The target is a CpXC domain-containing protein from Agathobacter, and the sequence shown may be only one domain of it. The binder is an antibody Fv, a heavy-chain variable domain paired with a light-chain one. Every pose and every change in binding described here is computed from modeled structures, and none has been tested at the bench.

Target sequence: MIKIEKSICHCGKCGKEFEVKWDVDYVSSYERSMGEEYEYEGEDTFYCPNCDNEIQGKLSIYEYPVGCFNYEQITDVEDSFATKQSYFKEPRVAFFDL

Starting binder sequence: VH: EVQLQESGPSLVKPSQTLSLTCSVTGDSHPYRSYSWIRKFPGNKLEYMGYIRHLDLTPYHPSLKSRISITRDTSKNQYYLQLNSVTTEDTATYYCARFDGRYWGQGTSVTVSS VL: DIVLTQSPATLSVTPGDSVSLSCRASQSVDDYLHWYQQKSHESPRLLIKYATQRASGIPSRFSGSGSGTDFTLSINSVETEDFGMYFCQQDDSFPFTFGGGTKLEIK

Residues are numbered sequentially along each chain. The site on the target mixes three kinds of chemistry: acidic residues (D23, D25, E41, E43, D44, D52), lysines (K6, K21) and aromatic rings (Y26, Y40, F46, Y47). In the starting model, the heavy chain mostly covers the strand residues around D25 and Y26, while the light chain works around K21, D23 and Y47. Each variant below carries one mutation and is compared with the parent sequence, meaning the best design so far. Try to guess each result before reading on.

## Variant 1: light-chain position 50

The mutation is Y to F at position 50, in CDR-L2. Swap it in and the binder is predicted to end up far weaker, so the parent sequence stays. Y50 packs against the target's K21; with F50, the model finds no placement it can trust. F keeps the ring and loses only the hydroxyl, so that polar group probably matters, although the packing contact alone does not show why.

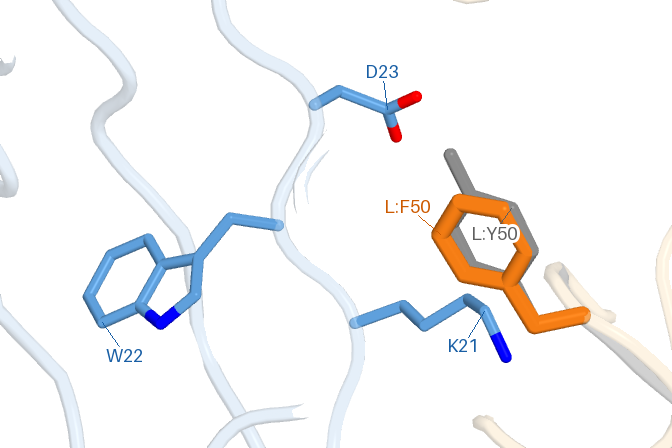
Light-chain Y to F at position 50, laid onto the earlier design's pose, with the old side chain in gray, the new one in orange and the target's K21, W22 and D23 in blue. Each close-up shows one of several predicted models, with close polar atoms joined by dashes; only those that persist from model to model count as bonds in the text.

## Variant 2: heavy-chain position 33

The mutation is S to I at position 33, in CDR-H1. Under it, predicted affinity for the target goes down sharply, and the parent sequence is kept. S33 hydrogen-bonds to the target's D25 through both its backbone and its side chain. I33 gives no dependable pose. A likely reason is that isoleucine is bulkier and has no polar group to offer an acidic partner.

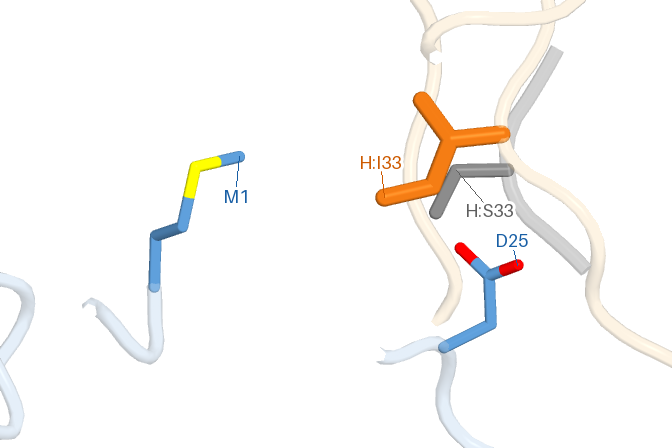
Heavy-chain S to I at position 33, with the target's M1 and D25.

## Variant 3: heavy-chain position 28

The mutation is S to K at position 28, in CDR-H1. With it in place, the target is predicted to be engaged better than by the parent sequence, and this variant becomes the new parent. S28 has no lasting contact with the target, whereas K28 forms a salt bridge with the target's E43. Nearby, heavy-chain R101 now hydrogen-bonds to the backbone of E43 and packs on D44, and light-chain K49 adds a salt bridge with D44. The gain plausibly comes from placing positive charge beside an acidic stretch.

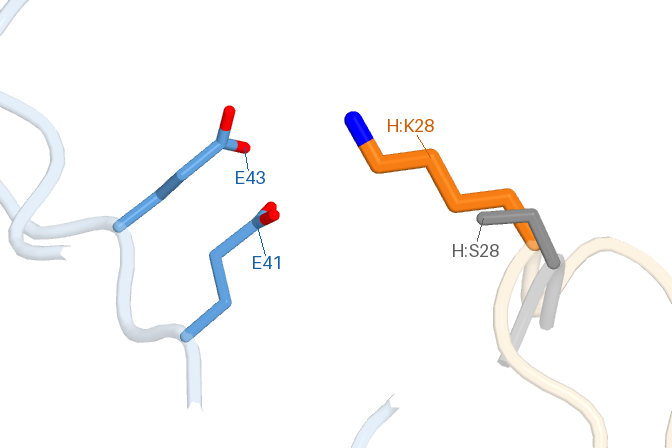
Heavy-chain S to K at position 28, with the target's E41 and E43.

## Variant 4: light-chain position 50

The mutation is Y to L at position 50. Predicted binding after it is far weaker, and the parent sequence stands. In the new parent, Y50 packs on the target's K21 and D23 and also hydrogen-bonds to D23. L50 leaves the model without a convincing pose. Leucine has neither ring nor hydroxyl, so it probably cannot replace either part of that contact.

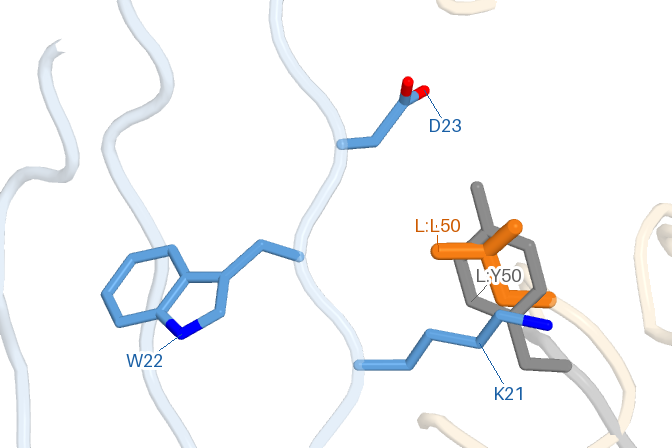
Light-chain Y to L at position 50, with the target's K21, W22 and D23.

## Variant 5: light-chain position 50

The mutation is Y to D at position 50. It is predicted to impair binding, and by a large margin, so the parent sequence is retained. The packing on K21 and D23 and the hydrogen bond to D23 are again at stake, and D50 yields no reliable pose. Aspartate is polar, but it would bring negative charge close to the target's own D23, which likely hurts.

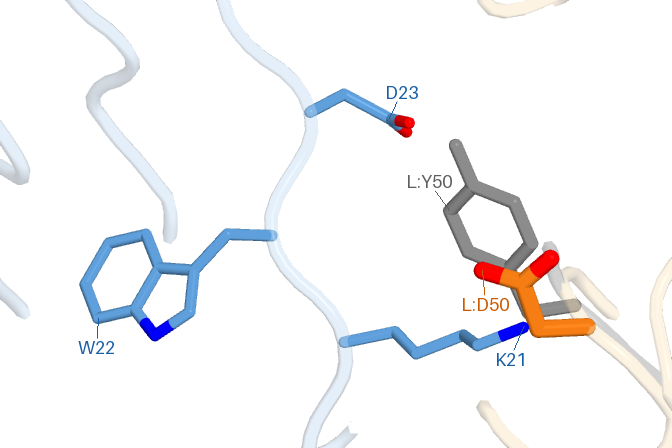
Light-chain Y to D at position 50, with the target's K21, W22 and D23.

## Variant 6: heavy-chain position 31

The mutation is Y to N at position 31, in CDR-H1. Swap it in and the binder is predicted to end up binding about as well as the parent sequence, which remains in use. Y31 packs on the target's Y26, and so does N31. The preserved contact suggests that this spot does not depend on an aromatic ring.

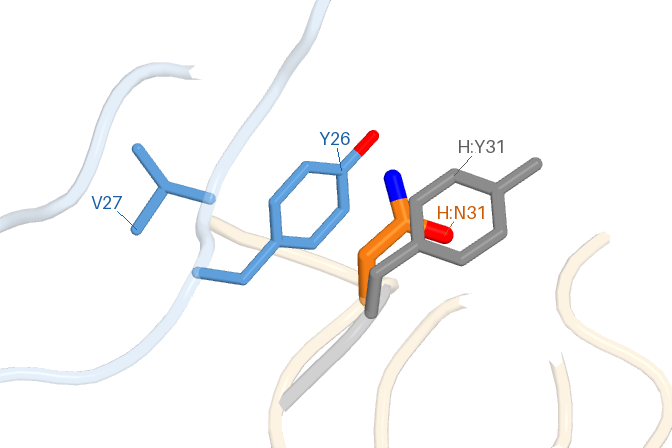
Heavy-chain Y to N at position 31, with the target's Y26 and V27.

## Variant 7: heavy-chain position 53

The mutation is H to F at position 53, in CDR-H2. Under it, predicted affinity holds roughly steady, and the parent sequence is unchanged. Both H53 and F53 pack on the target's Y26 and Y38. One flat ring replaces another among tyrosines, which may be why little shifts.

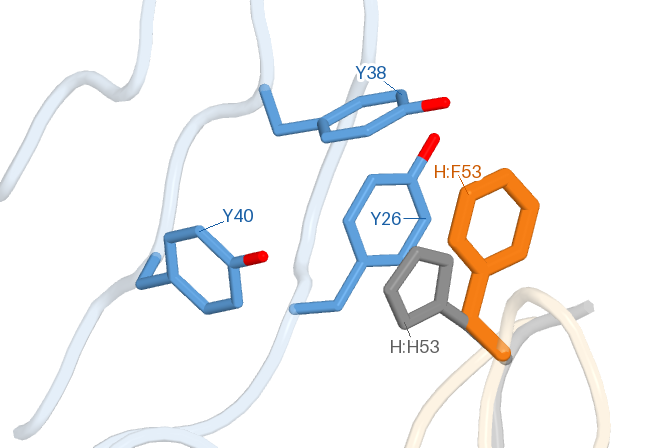
Heavy-chain H to F at position 53, with the target's Y26, Y38 and Y40.

## Variant 8: light-chain position 50

The mutation is Y to M at position 50. With it in place, the target is predicted to be engaged far worse than by the parent sequence, which carries on. Y50's packing on K21 and D23 and its hydrogen bond to D23 have no confident replacement in the M50 model. Methionine is long and flexible but lacks both the ring and the hydroxyl, the same shortfall as leucine.

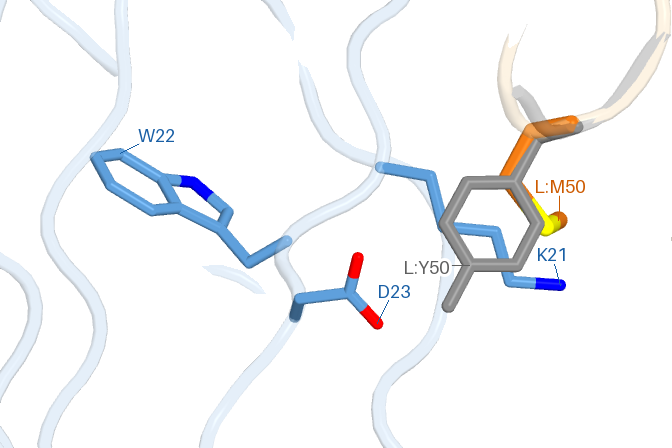
Light-chain Y to M at position 50, laid onto the earlier design's pose, with the target's K21, W22 and D23.

## Variant 9: light-chain position 53

The mutation is Q to W at position 53, in CDR-L2. Predicted binding after it is far weaker, and the parent sequence holds its place. Q53's side chain hydrogen-bonds to the backbone of the target's K21, and it packs on K21 and F46. W53 produces no trustworthy pose. Tryptophan is much larger than glutamine, so it may simply not fit where Q53 sits.

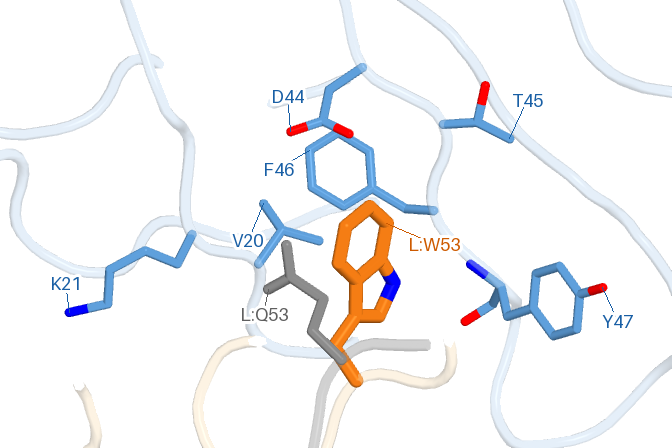
Light-chain Q to W at position 53, with the target's V20, K21, D44, T45, F46 and Y47.

## Variant 10: heavy-chain position 31

The mutation is Y to F at position 31. It is predicted to make little difference to binding, and the parent sequence continues. F31 packs on the target's Y26 just as Y31 does, so the hydroxyl seems dispensable here. Elsewhere, heavy-chain R52 gains a salt bridge with D25 while R101 stops packing on D44.

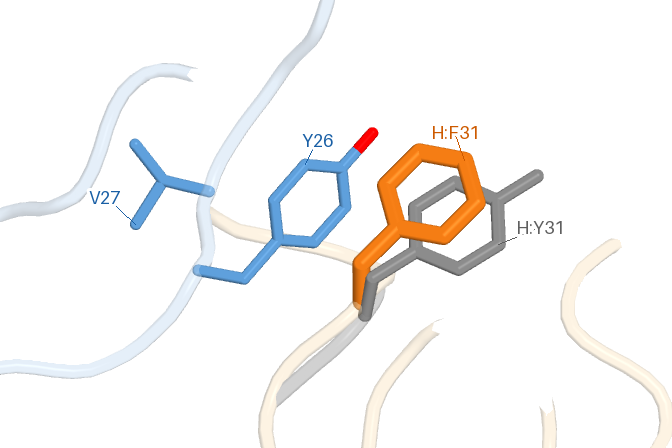
Heavy-chain Y to F at position 31, with the target's Y26 and V27.

## Variant 11: light-chain position 54

The mutation is R to L at position 54, in CDR-L2. Swap it in and the binder is predicted to end up much weaker, so the parent sequence remains. R54 packs on the target's Y47, and in the starting model it also forms a salt bridge with D52. L54 gives no pose worth relying on. Leucine could still offer a greasy surface to Y47, so the loss of positive charge is the likelier problem.

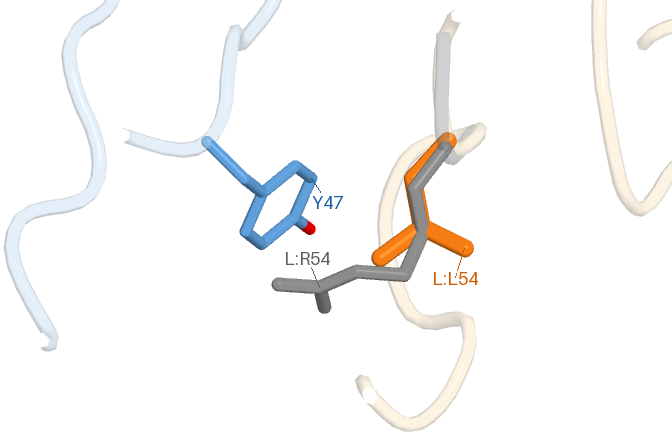
Light-chain R to L at position 54, with the target's Y47.

## Variant 12: light-chain position 50

The mutation is Y to E at position 50. Under it, predicted affinity falls steeply, and the parent sequence stays. The contacts at risk are again the packing on K21 and D23 and the hydrogen bond to D23, and E50 has no dependable pose. Glutamate is longer than aspartate but carries the same charge, which probably sits badly near D23.

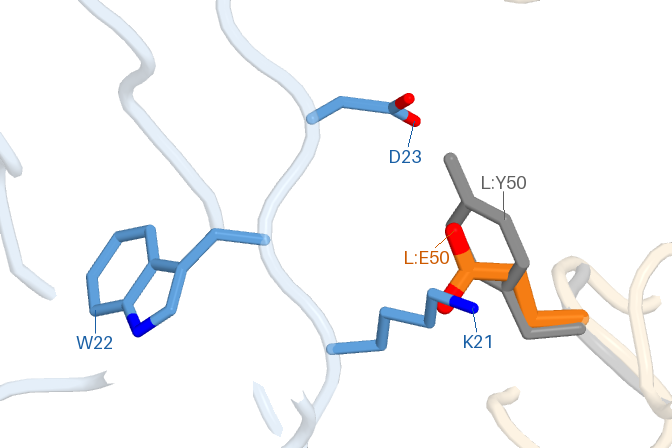
Light-chain Y to E at position 50, laid onto the earlier design's pose, with the target's K21, W22 and D23.

## Variant 13: light-chain position 53

The mutation is Q to V at position 53. With it in place, the target is predicted to be engaged far worse than by the parent sequence, which is kept. Q53 hydrogen-bonds to the backbone of K21 and packs on K21 and F46; V53 leaves the pose unresolved. Valine's side chain cannot hydrogen-bond, a likely part of the cost.

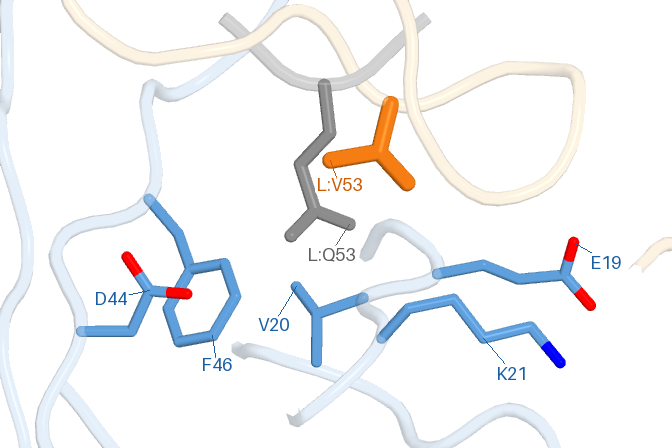
Light-chain Q to V at position 53, with the target's E19, V20, K21, D44 and F46.

## Variant 14: heavy-chain position 32

The mutation is R to L at position 32, in CDR-H1. Predicted binding after it is weaker, and the parent sequence survives. R32 makes only slight contact with the target's D25, Y26 and E41. L32 actually gains local contacts, packing on Y26 and making a backbone hydrogen bond to D25. However, heavy-chain R101 loses its hydrogen bond to E43's backbone and its packing on D44. Removing a positive charge near D25 and E41 may explain the drop.

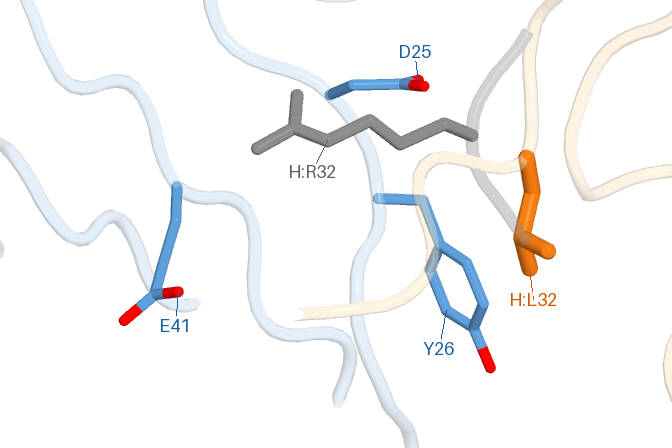
Heavy-chain R to L at position 32, with the target's D25, Y26 and E41.

## Variant 15: heavy-chain position 58

The mutation is P to A at position 58, in CDR-H2. It is predicted to improve binding, and this variant becomes the parent sequence. Neither P58 nor A58 holds a steady contact with the target, and the one recorded change is a loss: R101 no longer packs on D44. The contacts therefore do not explain the predicted gain.

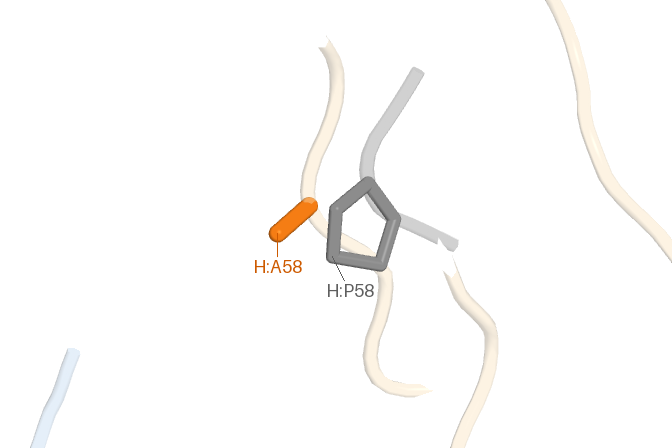
Heavy-chain P to A at position 58, where no target residue is close enough to be drawn.

## Variant 16: light-chain position 31

The mutation is D to N at position 31, in CDR-L1. Swap it in and the binder is predicted to end up weaker, so the parent sequence is not replaced. D31 forms salt bridges with the target's K6 and K21, while N31 only packs on K21. Asparagine is close to aspartate in size but uncharged, so the lost charge is the probable cause.

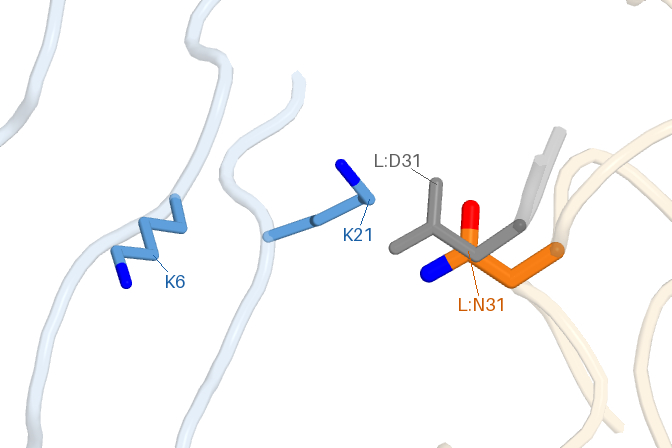
Light-chain D to N at position 31, with the target's K6 and K21.

## Variant 17: light-chain position 32

The mutation is Y to D at position 32, in CDR-L1. Under it, predicted affinity for the target goes up strongly, and this variant becomes the parent sequence. Y32 packs on the target's K21 and hydrogen-bonds to it; D32 forms a salt bridge with it instead. Opposite charges pairing up is the plausible reason.

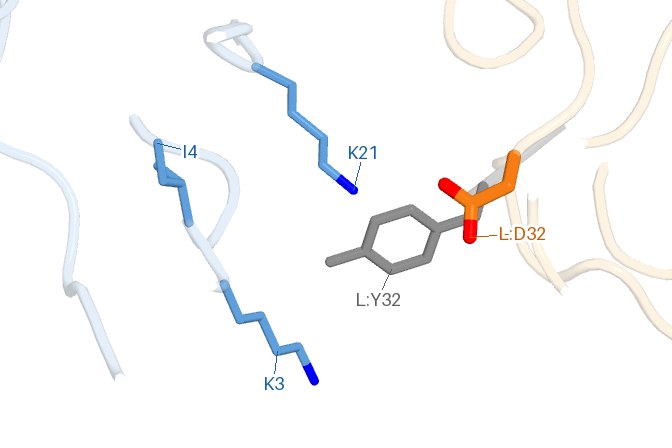
Light-chain Y to D at position 32, with the target's K3, I4 and K21.

## Variant 18: heavy-chain position 53

The mutation is H to W at position 53. With it in place, the target is predicted to be engaged worse than by the parent sequence, which stands. H53 packs on the target's Y26, while W53 packs on Y26, Y38 and Y40. More contact does not bring a better prediction, and the contacts do not say why; tryptophan's extra bulk may carry a cost.

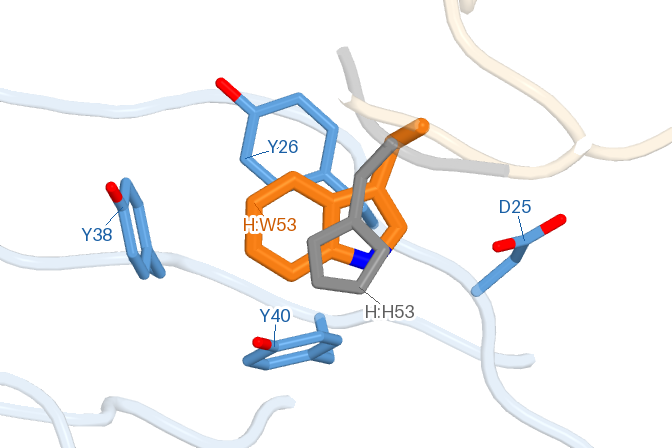
Heavy-chain H to W at position 53, with the target's D25, Y26, Y38 and Y40.

## The best design

The best design combines three mutations: S to K at heavy-chain position 28, P to A at heavy-chain position 58 and Y to D at light-chain position 32. It is predicted to bind far better than the starting design.

Best binder sequence: VH: EVQLQESGPSLVKPSQTLSLTCSVTGDKHPYRSYSWIRKFPGNKLEYMGYIRHLDLTAYHPSLKSRISITRDTSKNQYYLQLNSVTTEDTATYYCARFDGRYWGQGTSVTVSS VL: DIVLTQSPATLSVTPGDSVSLSCRASQSVDDDLHWYQQKSHESPRLLIKYATQRASGIPSRFSGSGSGTDFTLSINSVETEDFGMYFCQQDDSFPFTFGGGTKLEIK

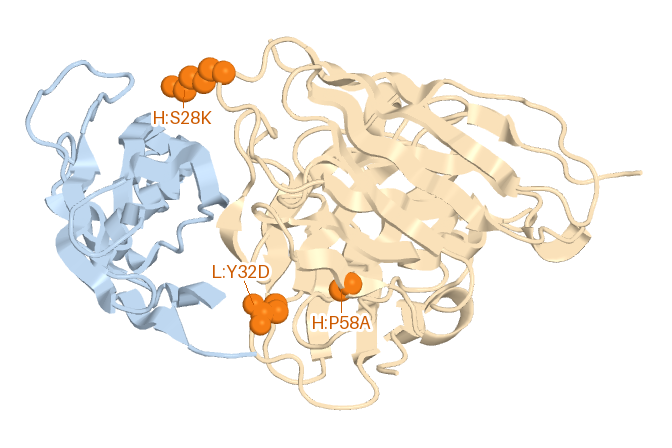
The whole final complex, with the target in pale blue, the binder in pale orange and the side chains that differ from the start as orange spheres.

## What this target wants from a binder

The predictions favor matching charge to charge. Around the target's K6 and K21, they favor acids at light-chain positions 31 and 32. Against its acidic residues, they favor positive side chains: R at light-chain position 54, R at heavy-chain position 32 and K at heavy-chain position 28. That last lesson is less firm, because K28's salt bridge with E43 is not among the contacts of the final model.

Light-chain Y50 is the most demanding position tested. F, L, M, D and E all fare far worse, so the predictions favor keeping both the ring and the hydroxyl beside K21 and D23. Light-chain position 53 favors Q over either a small greasy residue or a large aromatic one, and heavy-chain position 33 favors a small polar S next to D25.

Heavy-chain positions 31 and 53 are more forgiving. N or F does about as well as Y at 31, and F matches H at 53, though W there looks too much. The predicted gain from A at heavy-chain position 58 is worth keeping but remains unexplained. Above all, the predictions advise against greasy replacements at light-chain positions 50, 53 and 54 and at heavy-chain position 33, and against an acid at light-chain position 50, next to D23.